Mutating a nanobody against a Bacillales DUF1428 domain-containing protein

The target is a DUF1428 domain-containing protein from Bacillales: MYLEIYLYPVLEENKEQFLKINREAERIYKEYGAIESKTFTAASIQPEYGCSGMVSAVELHESEILMLEINRYHNKDHHSQVLEKVDNDEQIEKLYNQMTKVIDVSRTVRGEFK

The starting nanobody, numbered sequentially along its chain, is: QVQLQESGGGSVQPGGSLTLSCAASGYTYNVRQLGWFRQAPGKENEGVAAIVTFTGRTTYADSVKGRFTISRDNAKDTVYLRMNSLKPEDTAIYYCASAERVRSGDPEFDYWGQGTQVTVSS

This is the structural model for those sequences.
Amino acid sequence: MYLEIYLYPVLEENKEQFLKINREAERIYKEYGAIESKTFTAASIQPEYGCSGMVSAVELHESEILMLEINRYHNKDHHSQVLEKVDNDEQIEKLYNQMTKVIDVSRTVRGEFK
Amino acid sequence: QVQLQESGGGSVQPGGSLTLSCAASGYTYNVRQLGWFRQAPGKENEGVAAIVTFTGRTTYADSVKGRFTISRDNAKDTVYLRMNSLKPEDTAIYYCASAERVRSGDPEFDYWGQGTQVTVSS
Repeated sequence: MYLEIYLYPVLEENKEQFLKINREAERIYKEYGAIESKTFTAASIQPEYGCSGMVSAVELHESEILMLEINRYHNKDHHSQVLEKVDNDEQIEKLYNQMTKVIDVSRTVRGEFK
Repeated sequence: QVQLQESGGGSVQPGGSLTLSCAASGYTYNVRQLGWFRQAPGKENEGVAAIVTFTGRTTYADSVKGRFTISRDNAKDTVYLRMNSLKPEDTAIYYCASAERVRSGDPEFDYWGQGTQVTVSS
């Protein structure tokens, strides 16, 4: 099991465009073999249960919402094989260029888990 | 054909920092990966760091993780290698290279620069 996640600060006015771009990317990732690729809207990210909130891990500006993308793979090698195909895909290149117009990539937080 | 020109090499003391630059020119539309390689005297050519041009995904050799950072300036068609905490073992000729296809586990790149010398000595 290998998990890759992304946390995106997204202006609320750009939410529909963000989701349109990400849903198309999810389809392509799955076609190349990702076990799962899903996007979620944040529901609860403030401090709770004695824990800090995700708001402390991400720089959120006014009128922004937090979006979560989860990608799943069998293992690291499988992750690398899928990403090699994704990184060579011309439609993914177009979607990435569209995405950079609706988010600030420098404030996107990511990580990988095994 | 893409053409690559390295700059920024030189001599530094151990623990020092140095930033290499690689300017890409010519036909760059199909460049999908840029990377830095190095060759020390008597050793094989070694991949140091690479970046996928459109996604920004980076990879590093284990020997440089946490010390070196690859980055790219899309507006200038320039890739950088920031080298911190330099060691004598980092002494080598550093080459910029480009590939038209991202290849996991395959270090062979399509086009190469002439190289720039980095020397780390006291």

All structures and changes in binding described here come from a computer model's assessment of predicted interfaces, and none has been measured.

Trial 1. S104L replaces a small polar residue in the nanobody's CDR3. The starting design has no reliable docking position, so the serine cannot be assigned any contacts. The mutant is a better predicted binder and becomes the parent sequence. L104 packs against L83 and E84 on a target helix and forms a backbone hydrogen bond with E84. Its longer side chain probably supplies a foothold that serine cannot reach.

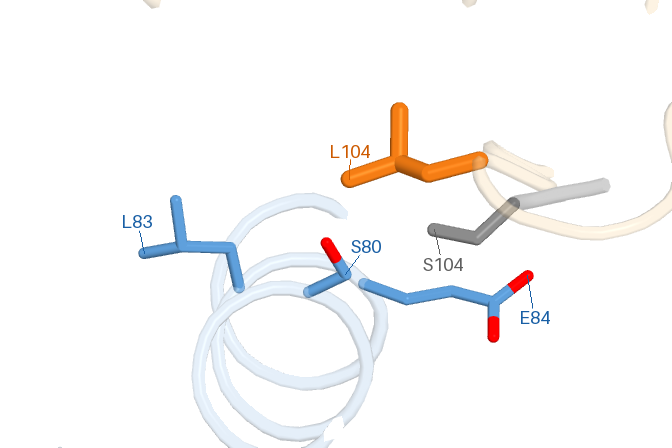
S104L near target S80, L83 and E84, with the old side chain in gray, the new one in orange and target residues in blue. Here and below, any dashes link polar atoms that lie close in one sampled model; some don't hold up in repeat predictions, and the text doesn't count them.

Trial 2. R32S shortens a CDR1 arginine that lies against target N88 and forms a salt bridge with target E93. This is predicted to weaken binding, and the parent sequence stays. The model no longer places the nanobody with confidence. Serine has neither the charge nor the length for that salt bridge, which is the likely cost.

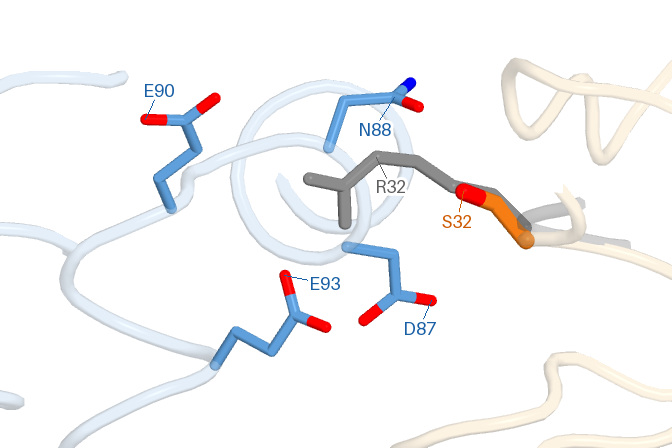
R32S with target D87, N88, E90 and E93.

Trial 3. R101K exchanges one basic residue for another in CDR3, where the arginine rests on target N88. Predicted binding is essentially unchanged, and the mutation is not kept. K101 only grazes N88, and the nanobody's R32 also loses its packing there. In this background, those contacts seem to count for little.

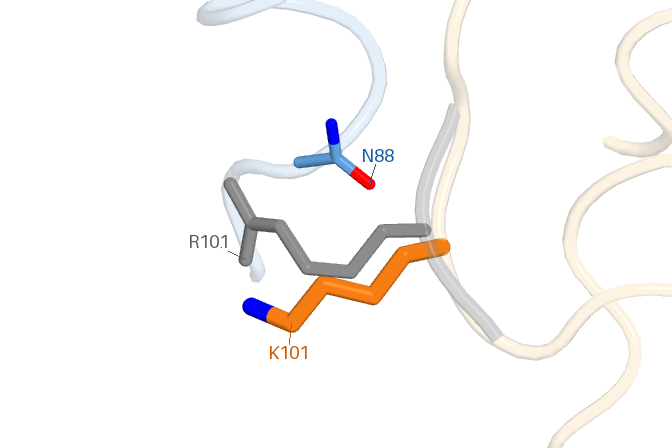
R101K beside target N88.

Trial 4. R32K puts lysine in place of the arginine that contacts target N88 and E93. The modelled interface holds about level, so the parent sequence keeps its arginine. K32 preserves the salt bridge to E93 but gives up the packing on N88. Taken with the serine result, this suggests that a positive charge on a long side chain is what matters at position 32.

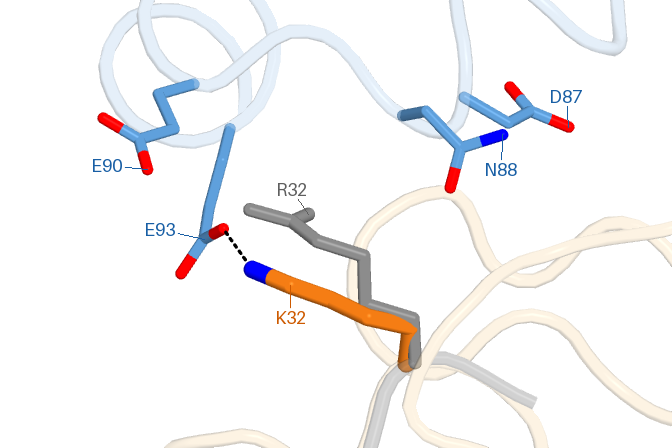
R32K among target D87, N88, E90 and E93.

Trial 5. T55I swaps the hydroxyl of a CDR2 threonine, which sits against target Y96, for more hydrocarbon. The mutant is predicted to bind about as well as the parent sequence and is set aside. I55 packs on the same tyrosine and finds no new partner, so extra hydrophobic bulk appears to be tolerated without adding anything.

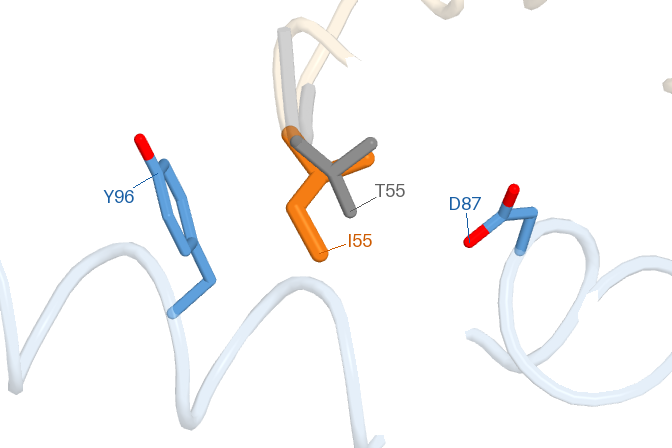
T55I near target D87 and Y96.

Trial 6. R57Q neutralizes a CDR2 arginine that packs on target L83 and forms a salt bridge with target D87. The result is a poorer predicted binder, and R57 stays. No dependable binding geometry emerges for the mutant. Glutamine can donate hydrogen bonds, but it is shorter and uncharged, so the missing ion pair with D87 is a plausible cause.

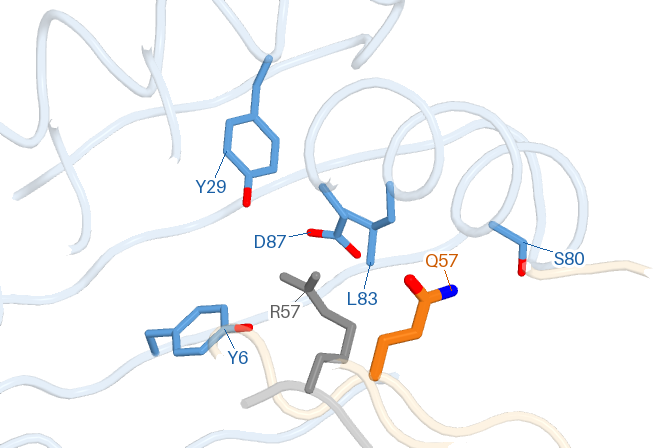
R57Q with target residues including S80, L83 and D87.

Trial 7. V102W introduces the largest aromatic side chain into CDR3, where the valine packs on target D87 and makes a backbone hydrogen bond with target N88. The mutation is predicted to destabilize the complex severely and is discarded. The docking becomes uncertain. Since the backbone here comes close to the target, an indole probably cannot fit without pushing the loop away.

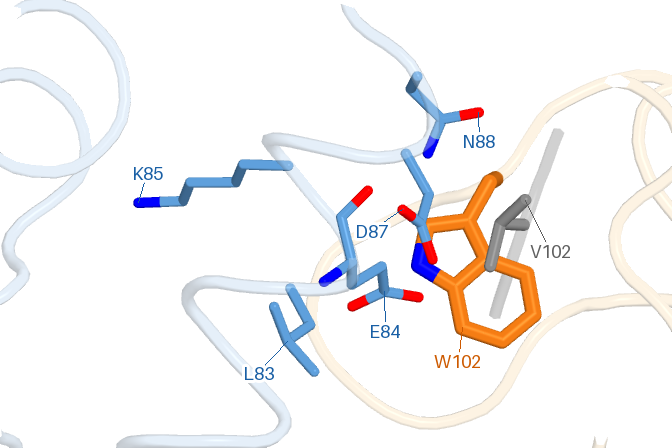
V102W laid onto the parent sequence's pose, with target L83, E84, K85, D87 and N88.

Trial 8. F54Y adds a hydroxyl to a CDR2 ring that lies against target D87, I92 and E93. There is no appreciable change in predicted binding, and the phenylalanine is retained. Y54 packs on target E90 and E93 instead. The nanobody's R32 loses its salt bridge to E93 but gains a hydrogen bond to the target's N88 backbone, while its T55 gains one to D87. These gains and losses may roughly cancel.

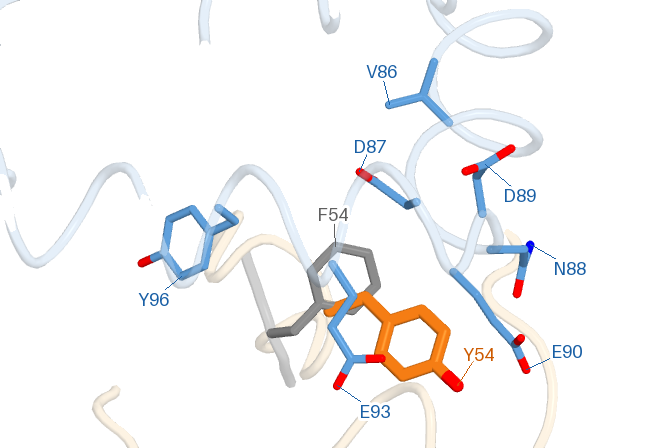
F54Y with target residues including D87, E90, E93 and Y96.

Trial 9. R103G removes the side chain of a CDR3 arginine that only brushes target E84. The modelled interface deteriorates, so the parent sequence stands. The mutant has no well-defined position on the target, which so light a contact does not readily explain. The arginine may offer longer-range attraction to this acidic surface, or glycine may make the loop too flexible.

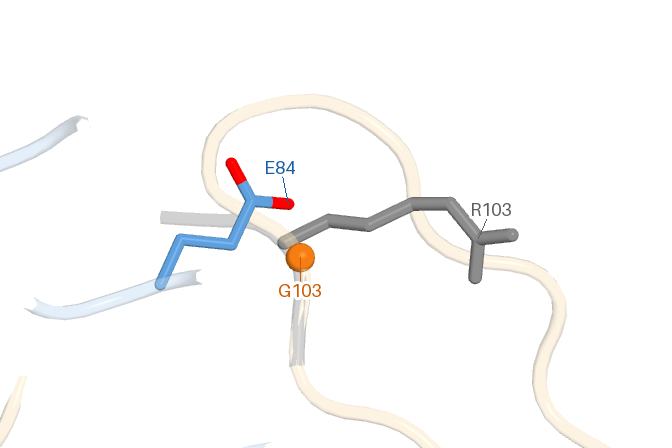
R103G beside target E84.

Trial 10. R57Y places an aromatic ring where the arginine contacts target L83 and pairs with target D87. The mutant is predicted to bind worse and is dropped. As with glutamine, the model cannot settle on a pose. Tyrosine could in principle cover a leucine and donate a hydrogen bond, so the two results together point to a need for positive charge opposite D87.

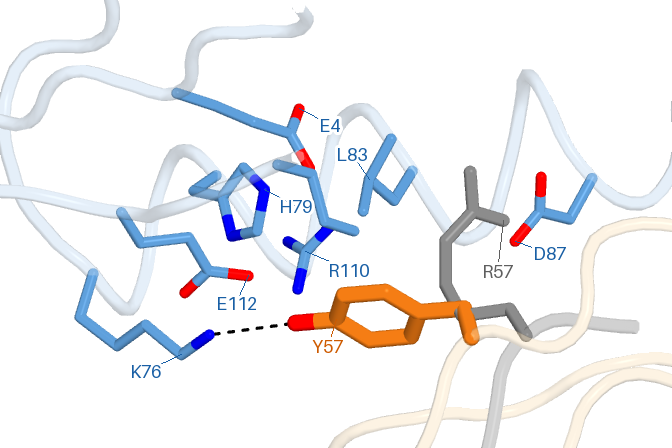
R57Y with target residues including H79, L83, D87 and R110.

Trial 11. V102I adds a single methyl group to the valine that contacts target D87 and N88. Binding is predicted to weaken, and the parent sequence keeps V102. Even this conservative mutation leaves the docking unresolved. The penalty is smaller than with tryptophan, as one would expect if the site has little spare room.

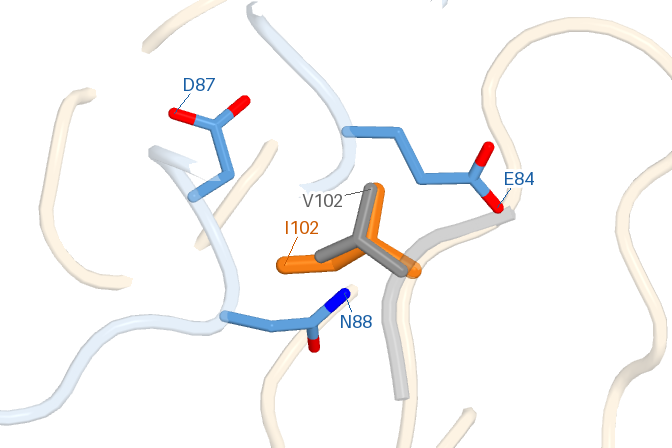
V102I near target E84, D87 and N88.

Trial 12. R32E reverses the charge of the CDR1 residue that touches target N88 and pairs with target E93. The mutant is a far poorer predicted binder and is not carried forward. It has no trustworthy pose. In the parent's geometry, the glutamate would face E93, with target D87 and E90 nearby. Repulsion would explain the order at this position: arginine and lysine about equal, serine below them, and glutamate lowest.

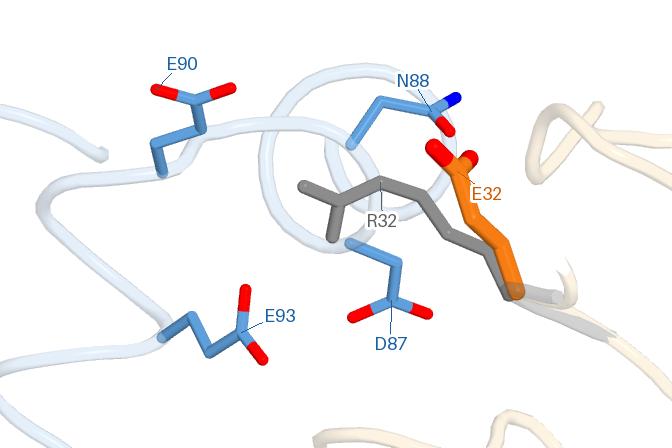
R32E laid onto the parent sequence's pose, with target D87, N88, E90 and E93.

Trial 13. L104R substitutes a long, charged side chain for the leucine that packs on target L83 and E84 and bonds to E84 through the backbone. The predicted complex is about as stable as before, and leucine remains. R104 keeps both interactions with E84 and trades L83 for packing and a hydrogen bond with target S80. Reaching the helix apparently matters more here than being strictly hydrophobic.

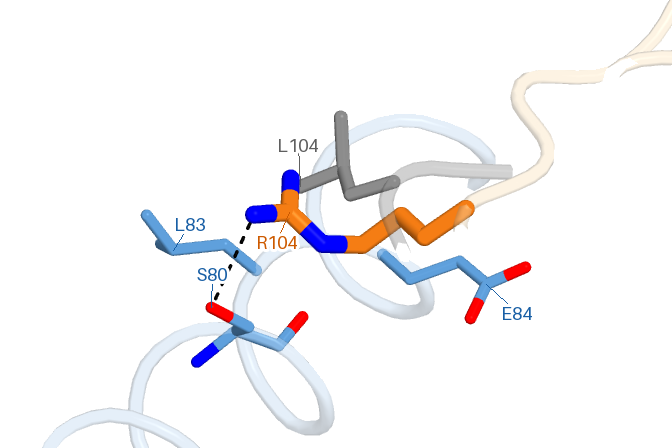
L104R against target S80, L83 and E84.

Trial 14. V102E brings a carboxylate to the position where valine rests on target D87 and bonds through its backbone to target N88. Predicted binding weakens sharply, and the mutation is rejected. The model finds no convincing placement. Glutamate is longer than valine and would put negative charge close to target E84 and D87, so crowding and repulsion probably compound each other.

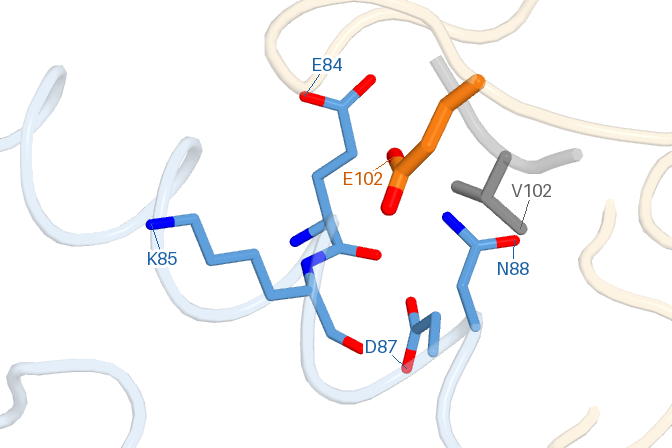
V102E laid onto the parent sequence's pose, with target E84, K85, D87 and N88.

Trial 15. T55N replaces the branched CDR2 threonine that packs on target Y96 with an amide. The modelled interface improves greatly, and this design becomes the parent sequence. N55 keeps the Y96 contact and adds a hydrogen bond to target D87. In addition, the nanobody's R32 now bonds to the D87 backbone, and its V102 packs on target E84. Asparagine can serve both the ring and the carboxylate, which isoleucine cannot. Threonine also reached D87 in trial 8 without a net gain, so the benefit may lie in all three loops seating better around this aspartate.

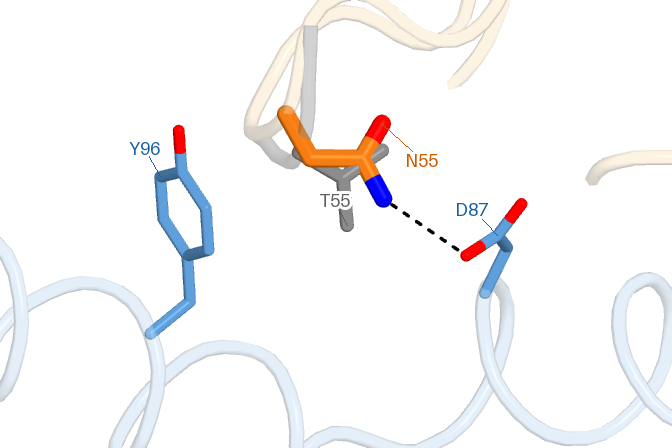
T55N with target D87 and Y96.

Trial 16. R101K is now made in the N55 background, again replacing an arginine that rests on target N88. Here it is predicted to strengthen binding, and it joins the parent sequence. K101 makes only glancing contact with N88. Elsewhere the nanobody's L104 shifts its packing from target S80 to L83, its V52 leaves target D87, and its V102 leaves target E84. The contacts give no clear explanation, though closer leucine packing may help. The contrast with trial 3 shows that a mutation's predicted effect can depend on the rest of the sequence.

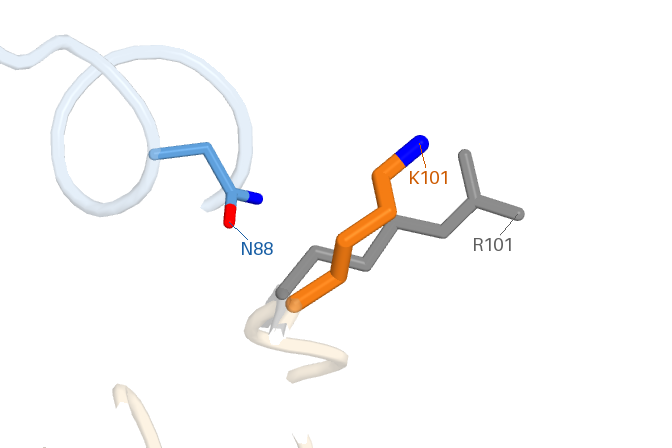
R101K beside target N88, in the design carrying N55.

Trial 17. E100D shortens a CDR3 glutamate that just reaches target N88. This is predicted to destabilize the complex, so E100 is kept. D100 has no persistent contact with the target, while the nanobody's V52 returns to target D87. The charge is unchanged and the lost contact was marginal, so the cause is unclear; the shorter side chain might alter the shape of the loop.

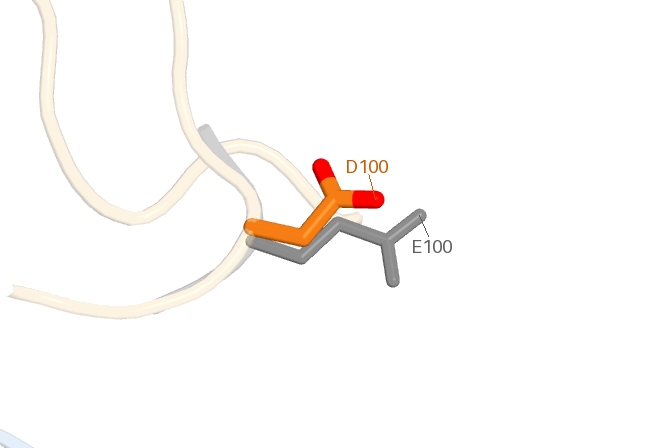
E100D, with no target residue close enough to be drawn.

Trial 18. L104V trims the leucine that packs on target L83 and E84 and makes a backbone hydrogen bond with E84. The mutant is predicted to bind worse than the parent sequence, which is retained. V104 loses L83 and the hydrogen bond and only skims E84; the nanobody's V52 again contacts target D87. Valine is hydrophobic but short, which supports the idea that length is what leucine and arginine provide and serine lacks.

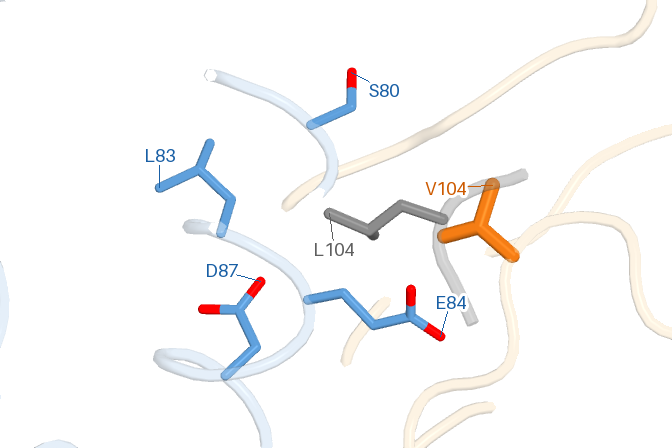
L104V near target S80, L83, E84 and D87.

Trial 19. R103E reverses the charge of the CDR3 arginine that lightly touches target E84. The modelled interface deteriorates, and the arginine stays. E103 makes a similarly faint contact with E84, and the nanobody's V52 once more packs on target D87. Both glycine and glutamate remove a positive charge near an acidic surface, so electrostatics is the simplest inference that covers the two.

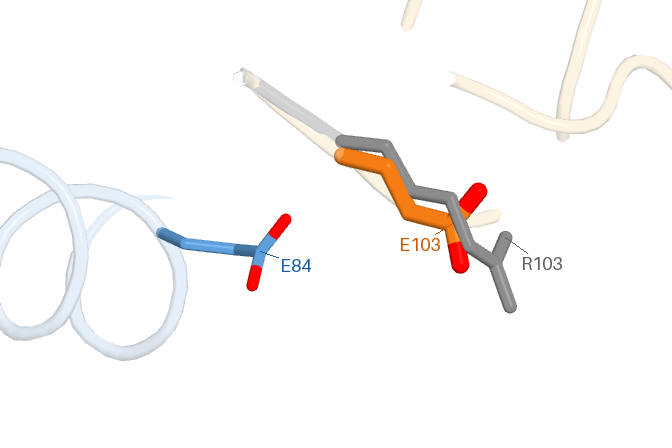
R103E beside target E84.

The best design carries S104L, T55N and R101K. It is a far better predicted binder than the starting nanobody, although confidence in its modelled interface is only moderate.

Its sequence is: QVQLQESGGGSVQPGGSLTLSCAASGYTYNVRQLGWFRQAPGKENEGVAAIVTFNGRTTYADSVKGRFTISRDNAKDTVYLRMNSLKPEDTAIYYCASAEKVRLGDPEFDYWGQGTQVTVSS

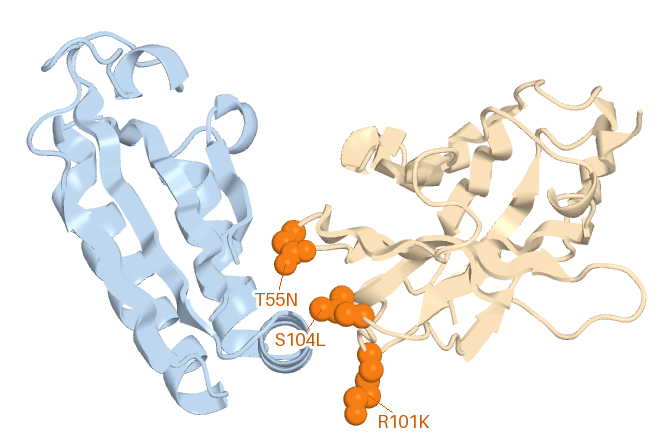
The whole final complex, with the target in pale blue, the nanobody in pale orange and the side chains that differ from the start as orange spheres.

The predictions favor a binder that engages the acidic, mostly helical stretch of the target from L83 to Y96, with D87 at its center. On the nanobody, R57 should supply a salt bridge to that aspartate, and N55 a hydrogen bond to it while packing on target Y96. Position 32 calls for a long basic residue to pair with target E93; arginine also bonds to the D87 backbone, and lysine did as well where it was tested. An aromatic ring suits position 54, where phenylalanine covers target D87, I92, E93 and Y96 and tyrosine offered no advantage.

In the nanobody's CDR3, the model prefers a compact valine at 102, lying on target D87 and N88 with a backbone hydrogen bond to N88. Position 104 needs enough length to reach the helix around target L83 and E84, as leucine or arginine does. E100, K101 and R103 are favored despite touching the target only lightly, with the lysine helping only once N55 is present.

The changes to avoid, by these predictions, are acidic residues at nanobody positions 32, 102 and 103, loss of the positive charge at 32, 57 or 103, a side chain larger than valine at 102, and shortening at 100 or 104.